Client: What surface does this antibody Fv cover on its target, a TNT domain-containing protein from Paraburkholderia?

Target: MAESTTLEPGTLIDRFGNPTGTYTAPAGAPFNTRGLPTGAYDTPYNAYQVASPVTVQQSYVMPWFGSTTGIQFQLPQSVNSLLEQGVLAPVTLPNPPLK

Starting design: VH: QVQLVQSGAEVKKPGASVKVSCKASGYTFTNYDMSWVRQAPGQGLEWMGVIMPEGYTLYAQKLQGRVTMTTDTSTSTAYMELRSLRSDDTAVYYCARVGHFRMDVWGQGTTVTVSS VL: DIQMTQSPSSLSASVGDRVTITCRASEDVYSYLSWYQQKPGKAPKLLIYAASSLQTGVPSRFSGSGSGTDFTLTISSLQPEDFATYYCQQLYKGTTFGQGTKLEIK

Predicted complex (target, then binder):
């Protein structure tokens, strides 16, 4: 069941996919906990730091592809929108999470 | 109130295609996956596939190549198209919202009859 | 694909009976299992999710147990409205339904 939770400044989140989407995870979560098909590993990977408190919907992902289930954060707006507002800031992490 | 309302019954000839719609209301459409399940007369439930909010799909192996699932987020509507219909595709087709570990809301069903 | 086998395929019971239906997965599905009730001409209705969690609005006479490959749905005291077909469903790798168990009035 999805629950509202507030991400506090300094929290790191990441995403495989374009910043037009809203689905993120705790930064560094293994790829196989994200409920994504294998080909999504080759989509753009980006990480973000929360700069201002933001309320998200927190849930467990469906393990459609035989993965273990992980936590996802659904943002209230796209990554792009939250970047423009200064709610998120881009950060560089050394490598994408392992498969 | 969460509701899934499906398009009406269809009668098709073998070789044709059918596209069933499923309009969602009462919840944030992009928070949930949408699955399709069919049931032939007198038979059990057969999963057909799922479409995820970002457009990823997974189809039942038996139907791979004949089925396409799509969504239109602007109208909160999911679609399932089954091509190259055969008589054994005669069934009631359901859409179902997928929450964590469950299909918690189902459409009323759409009867598709394939006969010559 | 993960195969789900229900037992029995059908049974007859009386109002007030305790009924047990089992579901076996061909491989580990952990607790990613749900149970549904279906009456003729109606869509399935969710009863139990995550193997043992009762869906909101479902009577407490329904319960689920198990993990891994072996799961059980129990109706503690059968009521007239419980005569239906019951399905288990794994949601671990894709999804598959059991073949169903038809529960009939004796």
């Amino acid at each position: 069941m999805a629950e509202s939770t507030t991400l506090e400044p300094g929290t790191l989140i990441d995403r495989f996919g374009n910043p037009t989407g809203t689905y993120t995870a705790p930064a560094g979560a293994p790829f196989n906990t994200r409920g994504l098909p294998t080909g999504a590993y080759d989509t753009p990977y980006n990480a973000y730091q929360v700069a201002s408190p933001v309320t998200v919907q927190q849930s467990y992902v469906m393990p459609w592809f035989g993965s273990t289930t992980g936590i996802q954060f659904q943002l209230p707006q796209s990554v792009n929108s939250l970047l423009e507002q200064g709610v998120l800031a881009p950060v560089t992490l050394p490598n994408p999470p392992l498969k | 109130q969460v509701q899934l309302v499906q398009s009406g019954a269809e009668v098709k000839k073998p070789g044709a295609s059918v596209k069933v719609s499923c309009k969602a209301s009462g919840y944030t459409f992009t928070n949930y996956d949408m699955s399709w399940v069919r049931q032939a007369p007198g038979q059990g439930l057969e999963w057909m596939g799922v479409i995820m909010p970002e457009g990823y799909t997974l189809y039942a192996q038996k139907l791979q190549g004949r089925v396409t699932m799509t969504t239109d987020t602007s109208t909160s509507t999911a679609y399932m198209e089954l091509r190259s219909l055969r008589s054994d595709d005669t069934a009631v087709y359901y859409c179902a919202r997928v929450g964590h570990f469950r299909m918690d809301v189902w459409g009323q069903g759409t009867t598709v009859t394939v006969s010559s | 694909d993960i195969q789900m086998t229900q037992s029995p395929s059908s049974l007859s019971a009386s109002v007030g009976d305790r009924v047990t239906i089992t579901c076996r997965a061909s491989e580990d599905v952990y607790s990613y299992l749900s149970w549904y009730q279906q009456k003729p001409g109606k869509a399935p209705k969710l009863l139990i999710y995550a193997a043992s969690s009762l869906q909101t609005g479902v009577p407490s006479r329904f319960s689920g147990s198990g993990s891994g490959t072996d799961f059980t749905l129990t109706i503690s005291s059968l009521q007239p409205e419980d005569f239906a077909t019951y399905y288990c469903q794994q949601l671990y790798k894709g999804t598959t339904f059991g073949q169903g168990t038809k529960l009939e009035i004796k």

Consultant: Mostly a loop running through the target's M62, P63, W64, F65 and G66, gripped by both the heavy chain (HC) and light chain (LC). The HC also reaches target R15, Y23, Y60 and Q74 on strands, and a patch at L36, P37 and A40. Numbering is sequential along each chain, and residues without HC or LC are the target's. All structures and binding changes here are computed predictions, not observations.

Client: Each step is compared with the reference, the best design so far. What does HC N31S + HC F101K + LC K93D do?

Consultant: It is predicted to be harmful. Beforehand, HC N31 hydrogen-bonds to Q74, HC F101 grazes M62 and LC K93 rests against G66. The variant cannot be placed reliably, so its contacts are unknown.

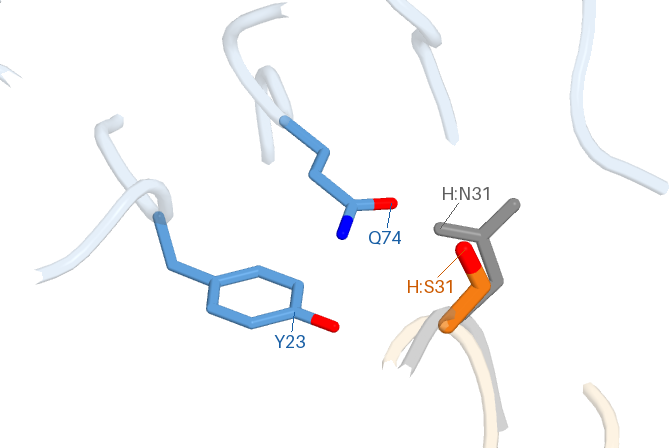
HC N31S overlaid on the earlier pose near Y23 and Q74, with the old side chain gray, the new orange and target residues blue. Dashes in these pictures mark polar contacts in a single prediction; some don't hold up in repeat predictions, and the text doesn't count them.

Client: And HC N31S alone?

Consultant: That is predicted to be helpful, and becomes the reference. The smaller serine in CDR-H1 keeps the Q74 hydrogen bond and adds one from its backbone to Y23, though that bond need not be the cause. The previous loss therefore probably involves the other substitutions.

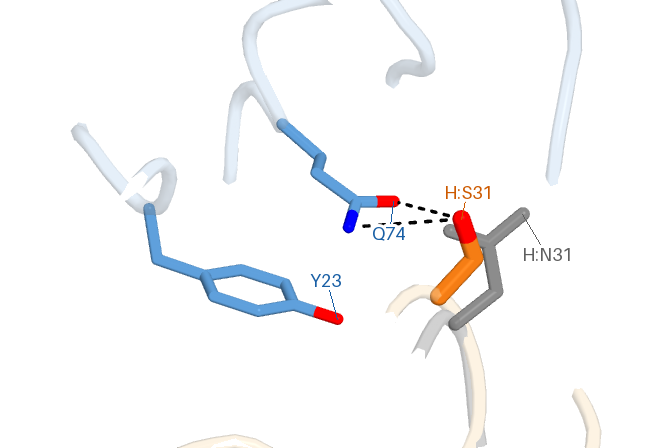
HC N31S beside target Y23 and Q74.

Client: What about HC T30Y + HC P53W + HC V98L?

Consultant: The prediction is very damaging, with no dependable pose. In the reference, the HC T30 backbone bonds to Y23 and Q74, HC P53 lies against Y23, and HC V98 meets M62 and W64. All three replacements are larger, so crowding is plausible.

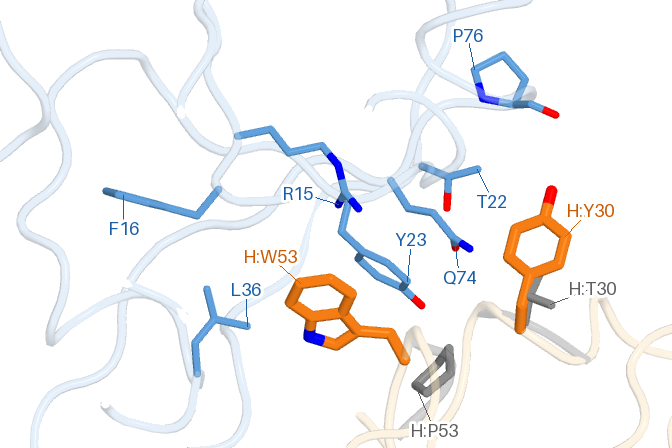
HC T30Y + HC P53W overlaid on the earlier pose near target R15, Y23 and Q74.

Client: How does HC R102A fare?

Consultant: It is predicted to be harmless, and the reference stays. Neither residue at this CDR-H3 position holds a steady target contact. HC E54 gains a hydrogen bond to the Y23 backbone, without evident benefit.

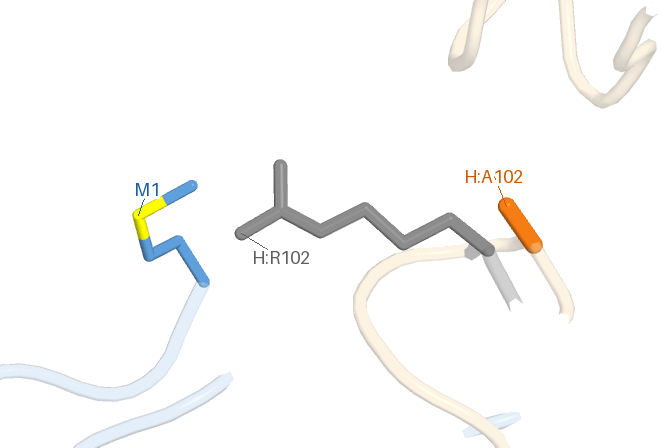
HC R102A with target M1.

Client: Take HC S31N + HC F101L + LC K93D.

Consultant: Together they are predicted to be very harmful. The restored asparagine still bonds to Y23 and Q74, but HC T30 and HC E54 lose contacts with Y23. Where HC F101 lies against Y60, M62 and P63, leucine only skims M1 and M62. LC position 93 goes from no steady contact to brushing P63. No single substitution can be blamed.

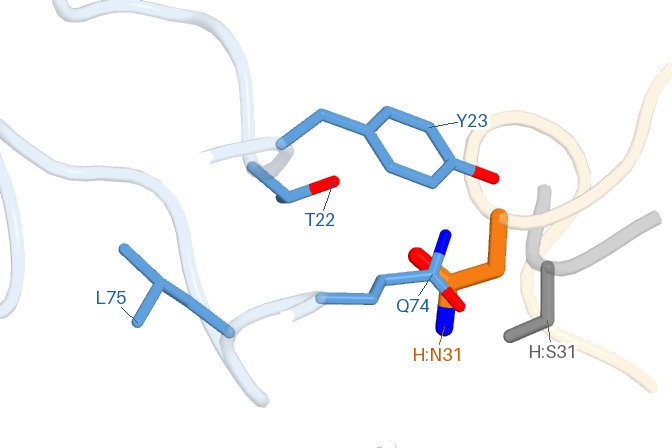
HC S31N near target T22, Y23 and Q74.

Client: What happens with LC T95D?

Consultant: This substitution is predicted to be severely damaging. The CDR-L3 threonine sits against W64, while the aspartate variant has no reliable pose. Burying a negative charge beside that ring is probably costly.

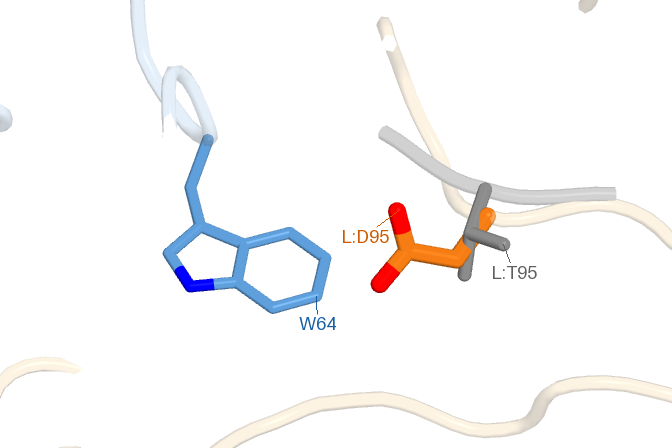
LC T95D overlaid on the earlier pose beside target W64.

Client: And HC S31R?

Consultant: Arginine is predicted to be tolerated, without displacing the reference. It trades the serine's hydrogen bonds to Y23 and Q74 for packing against Q74, suggesting those bonds are replaceable.

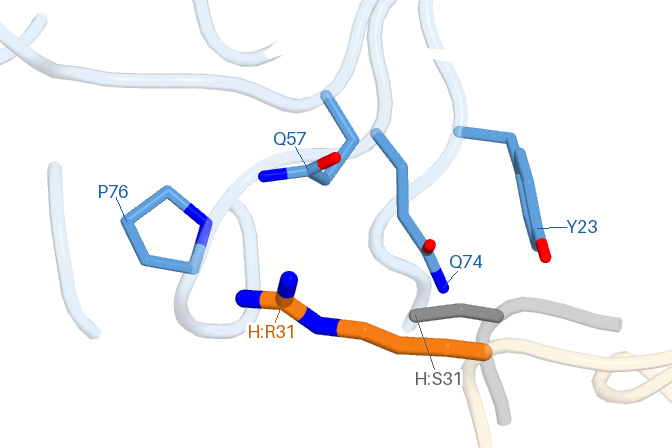
HC S31R among target Y23, Q57 and Q74.

Client: How about HC S31G + HC H100F + LC Y32P?

Consultant: That set is predicted to be harmful. Glycine only grazes Y23 and Q74. Phenylalanine keeps the histidine's contact with Y60 but loses its packing and hydrogen bond with M1. Proline gives up the tyrosine's faint touch on T69. Any of these could contribute.

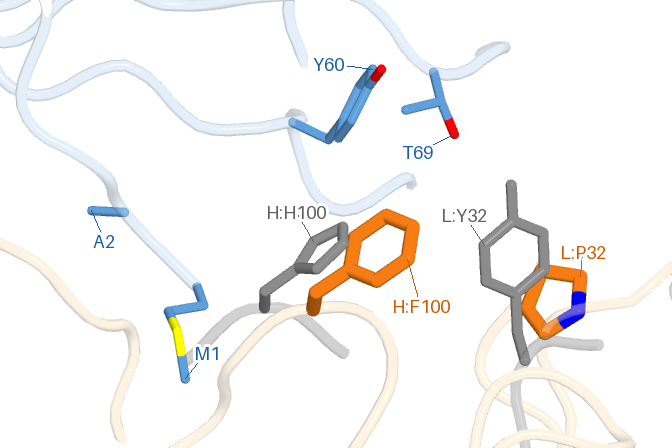
HC H100F + LC Y32P with target M1, Y60 and T69.

Client: What of HC F101L + LC S31N + LC T95S?

Consultant: The combination is predicted to be strongly advantageous, and all three carry forward into the new reference. Leucine keeps M62 and P63 while releasing Y60. LC position 31 has no steady contact before or after, and LC S95 only brushes W64, where threonine packs against it.

Elsewhere, LC L91 gains contact with W64, LC Y32 with P63, and HC E54 bonds to the Y23 backbone, while HC H100 stops packing against M1. Smaller side chains may let the loop settle against the LC, but the credit is shared, and HC F101L also appears in an earlier losing combination.

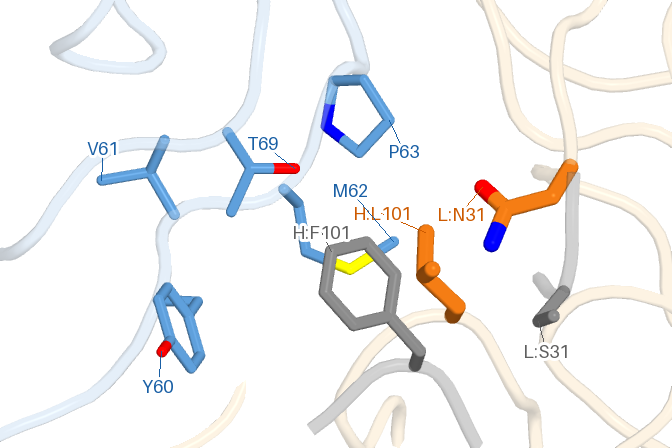
HC F101L + LC S31N near target Y60, M62, P63 and T69.

Client: What does HC M52F + HC L58D + HC H100D give?

Consultant: A change predicted to be highly damaging, with no trustworthy pose. HC M52 and HC L58 in CDR-H2 cover W64 and F65, and HC H100 meets Y60. Carboxylates likely suit these aromatic surfaces poorly, and phenylalanine is stiffer than methionine.

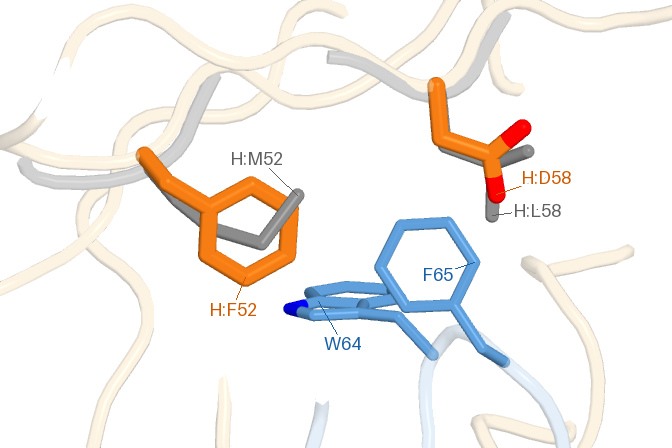
HC M52F + HC L58D overlaid on the earlier pose beside target W64 and F65.

Client: And HC S31K?

Consultant: Lysine is predicted to be harmless, so the reference stands. The Q74 hydrogen bond gives way to glancing contacts with Y23, Q57 and Q74. As with arginine, there seems to be room for a long, flexible side chain.

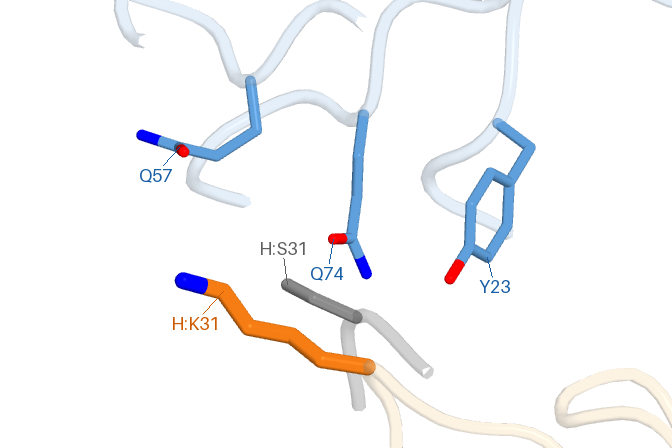
HC S31K among target Y23, Q57 and Q74.

Client: What about HC L101I?

Consultant: It is predicted to be very harmful. Leucine nestles against M62 and P63, whereas isoleucine merely grazes M62. LC K93 also loses its backbone bond to P63 and its contact with G66, although LC Y92 gains a backbone bond to G66. These residues are isomers, so branching nearer the backbone probably spoils the fit.

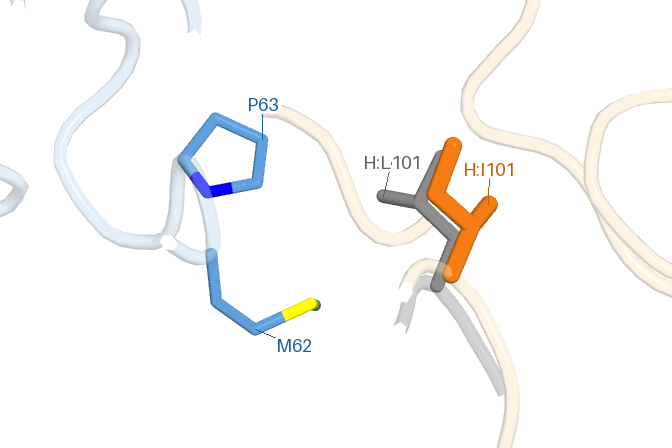
HC L101I beside target M62 and P63.

Client: How does HC Y56L + LC Y32H + LC L91F do?

Consultant: The trio is predicted to be severely damaging. HC Y56 spans L36, P37 and A40, while leucine reaches only P37 and F65. The LC replacements keep their partners, P63 for position 32 and M62 and W64 for 91. Losing the tyrosine's broad coverage is one possible cause, but it is not isolated.

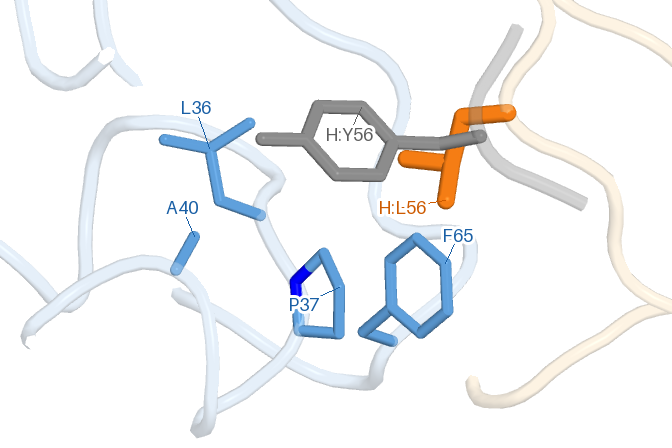
HC Y56L with target L36, P37, A40 and F65.

Client: And HC M52K?

Consultant: That is predicted to be harmful. Methionine presses against W64 and F65, but lysine only skims them and G35. HC E54 loses its bonds to the T22 and Y23 backbone, though HC T30 gains one to Q74. A charged tip presumably prefers water to this aromatic patch.

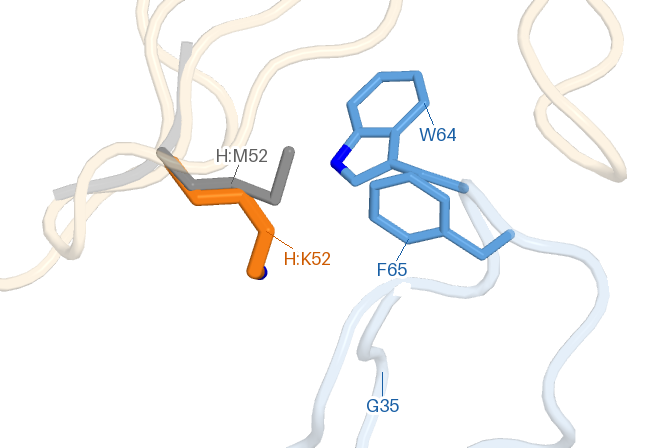
HC M52K near target G35, W64 and F65.

Client: What does HC H100L do?

Consultant: Leucine here is predicted to be very damaging. Both side chains lie against Y60, so the contacts do not explain the loss. Histidine's flat, polar ring may matter.

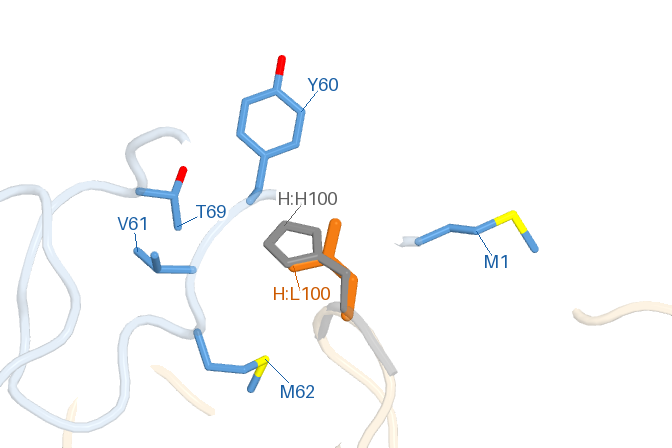
HC H100L with target M1, Y60 and M62.

Client: How about HC G99M + HC M103F + LC L91M?

Consultant: These are predicted to be harmful together. HC position 99 still grazes M62, LC position 91 still meets M62 and W64, and HC F103 packs against W64, which methionine only brushes. The contacts show no clear reason for the decline.

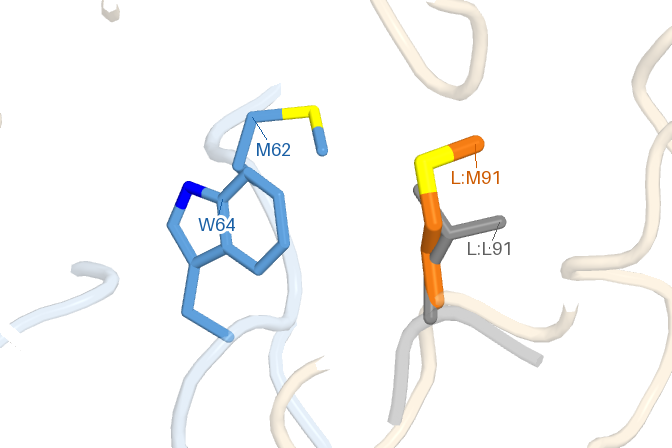
LC L91M beside target M62 and W64.

Client: And HC R102K?

Consultant: It is predicted to be tolerated, and the reference is kept. Like arginine and alanine, lysine makes no steady target contact here.

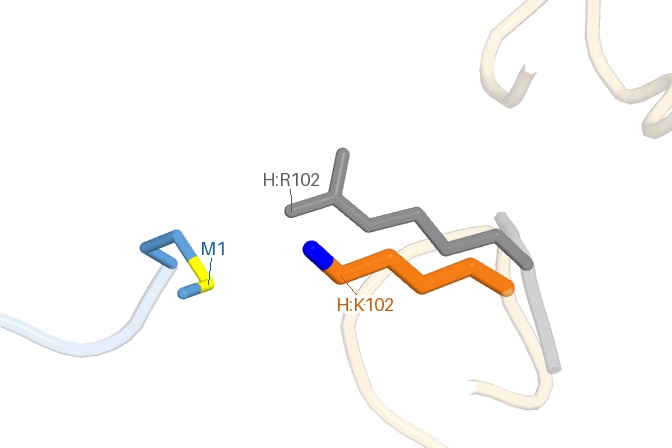
HC R102K with target M1.

Client: Which design is best overall?

Consultant: The one carrying HC N31S + HC F101L + LC S31N + LC T95S, predicted to bind far better than the start, with a confidently modelled interface.

Final design: VH: QVQLVQSGAEVKKPGASVKVSCKASGYTFTSYDMSWVRQAPGQGLEWMGVIMPEGYTLYAQKLQGRVTMTTDTSTSTAYMELRSLRSDDTAVYYCARVGHLRMDVWGQGTTVTVSS VL: DIQMTQSPSSLSASVGDRVTITCRASEDVYNYLSWYQQKPGKAPKLLIYAASSLQTGVPSRFSGSGSGTDFTLTISSLQPEDFATYYCQQLYKGSTFGQGTKLEIK

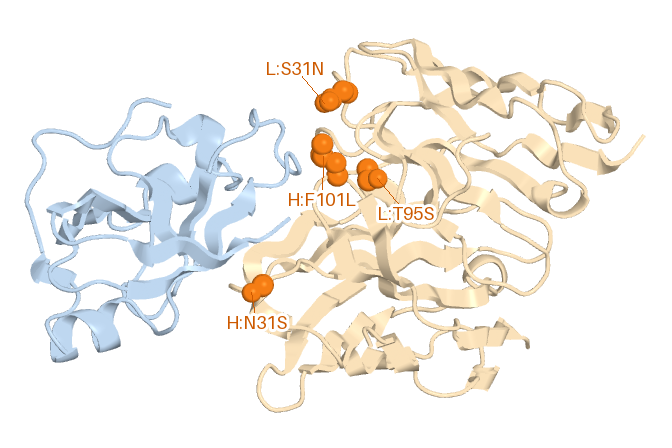
The final complex, with the target pale blue, the binder pale orange and side chains differing from the start as orange spheres.

Client: So what does this target want?

Consultant: The predictions favor a close-fitting, largely nonpolar cradle for M62 through F65, built from HC W47, V50, M52, L58, V98 and L101 with LC Y32 and L91. Hydrogen bonds secure that loop through HC D33 and LC Y92, K93 and G94. Around it, the best design keeps acidic HC E54 against the target's R15, aromatic HC Y56 over L36, P37 and A40, and HC H100 on Y60.

HC position 31 favors serine over asparagine and accepts arginine or lysine, while HC position 102 accepts alanine or lysine. The predictions argue against charges at HC position 52 or LC position 95, isoleucine at HC position 101 and leucine at HC position 100. Added bulk near Y23 and W64 also looks risky, though that evidence comes only from combinations.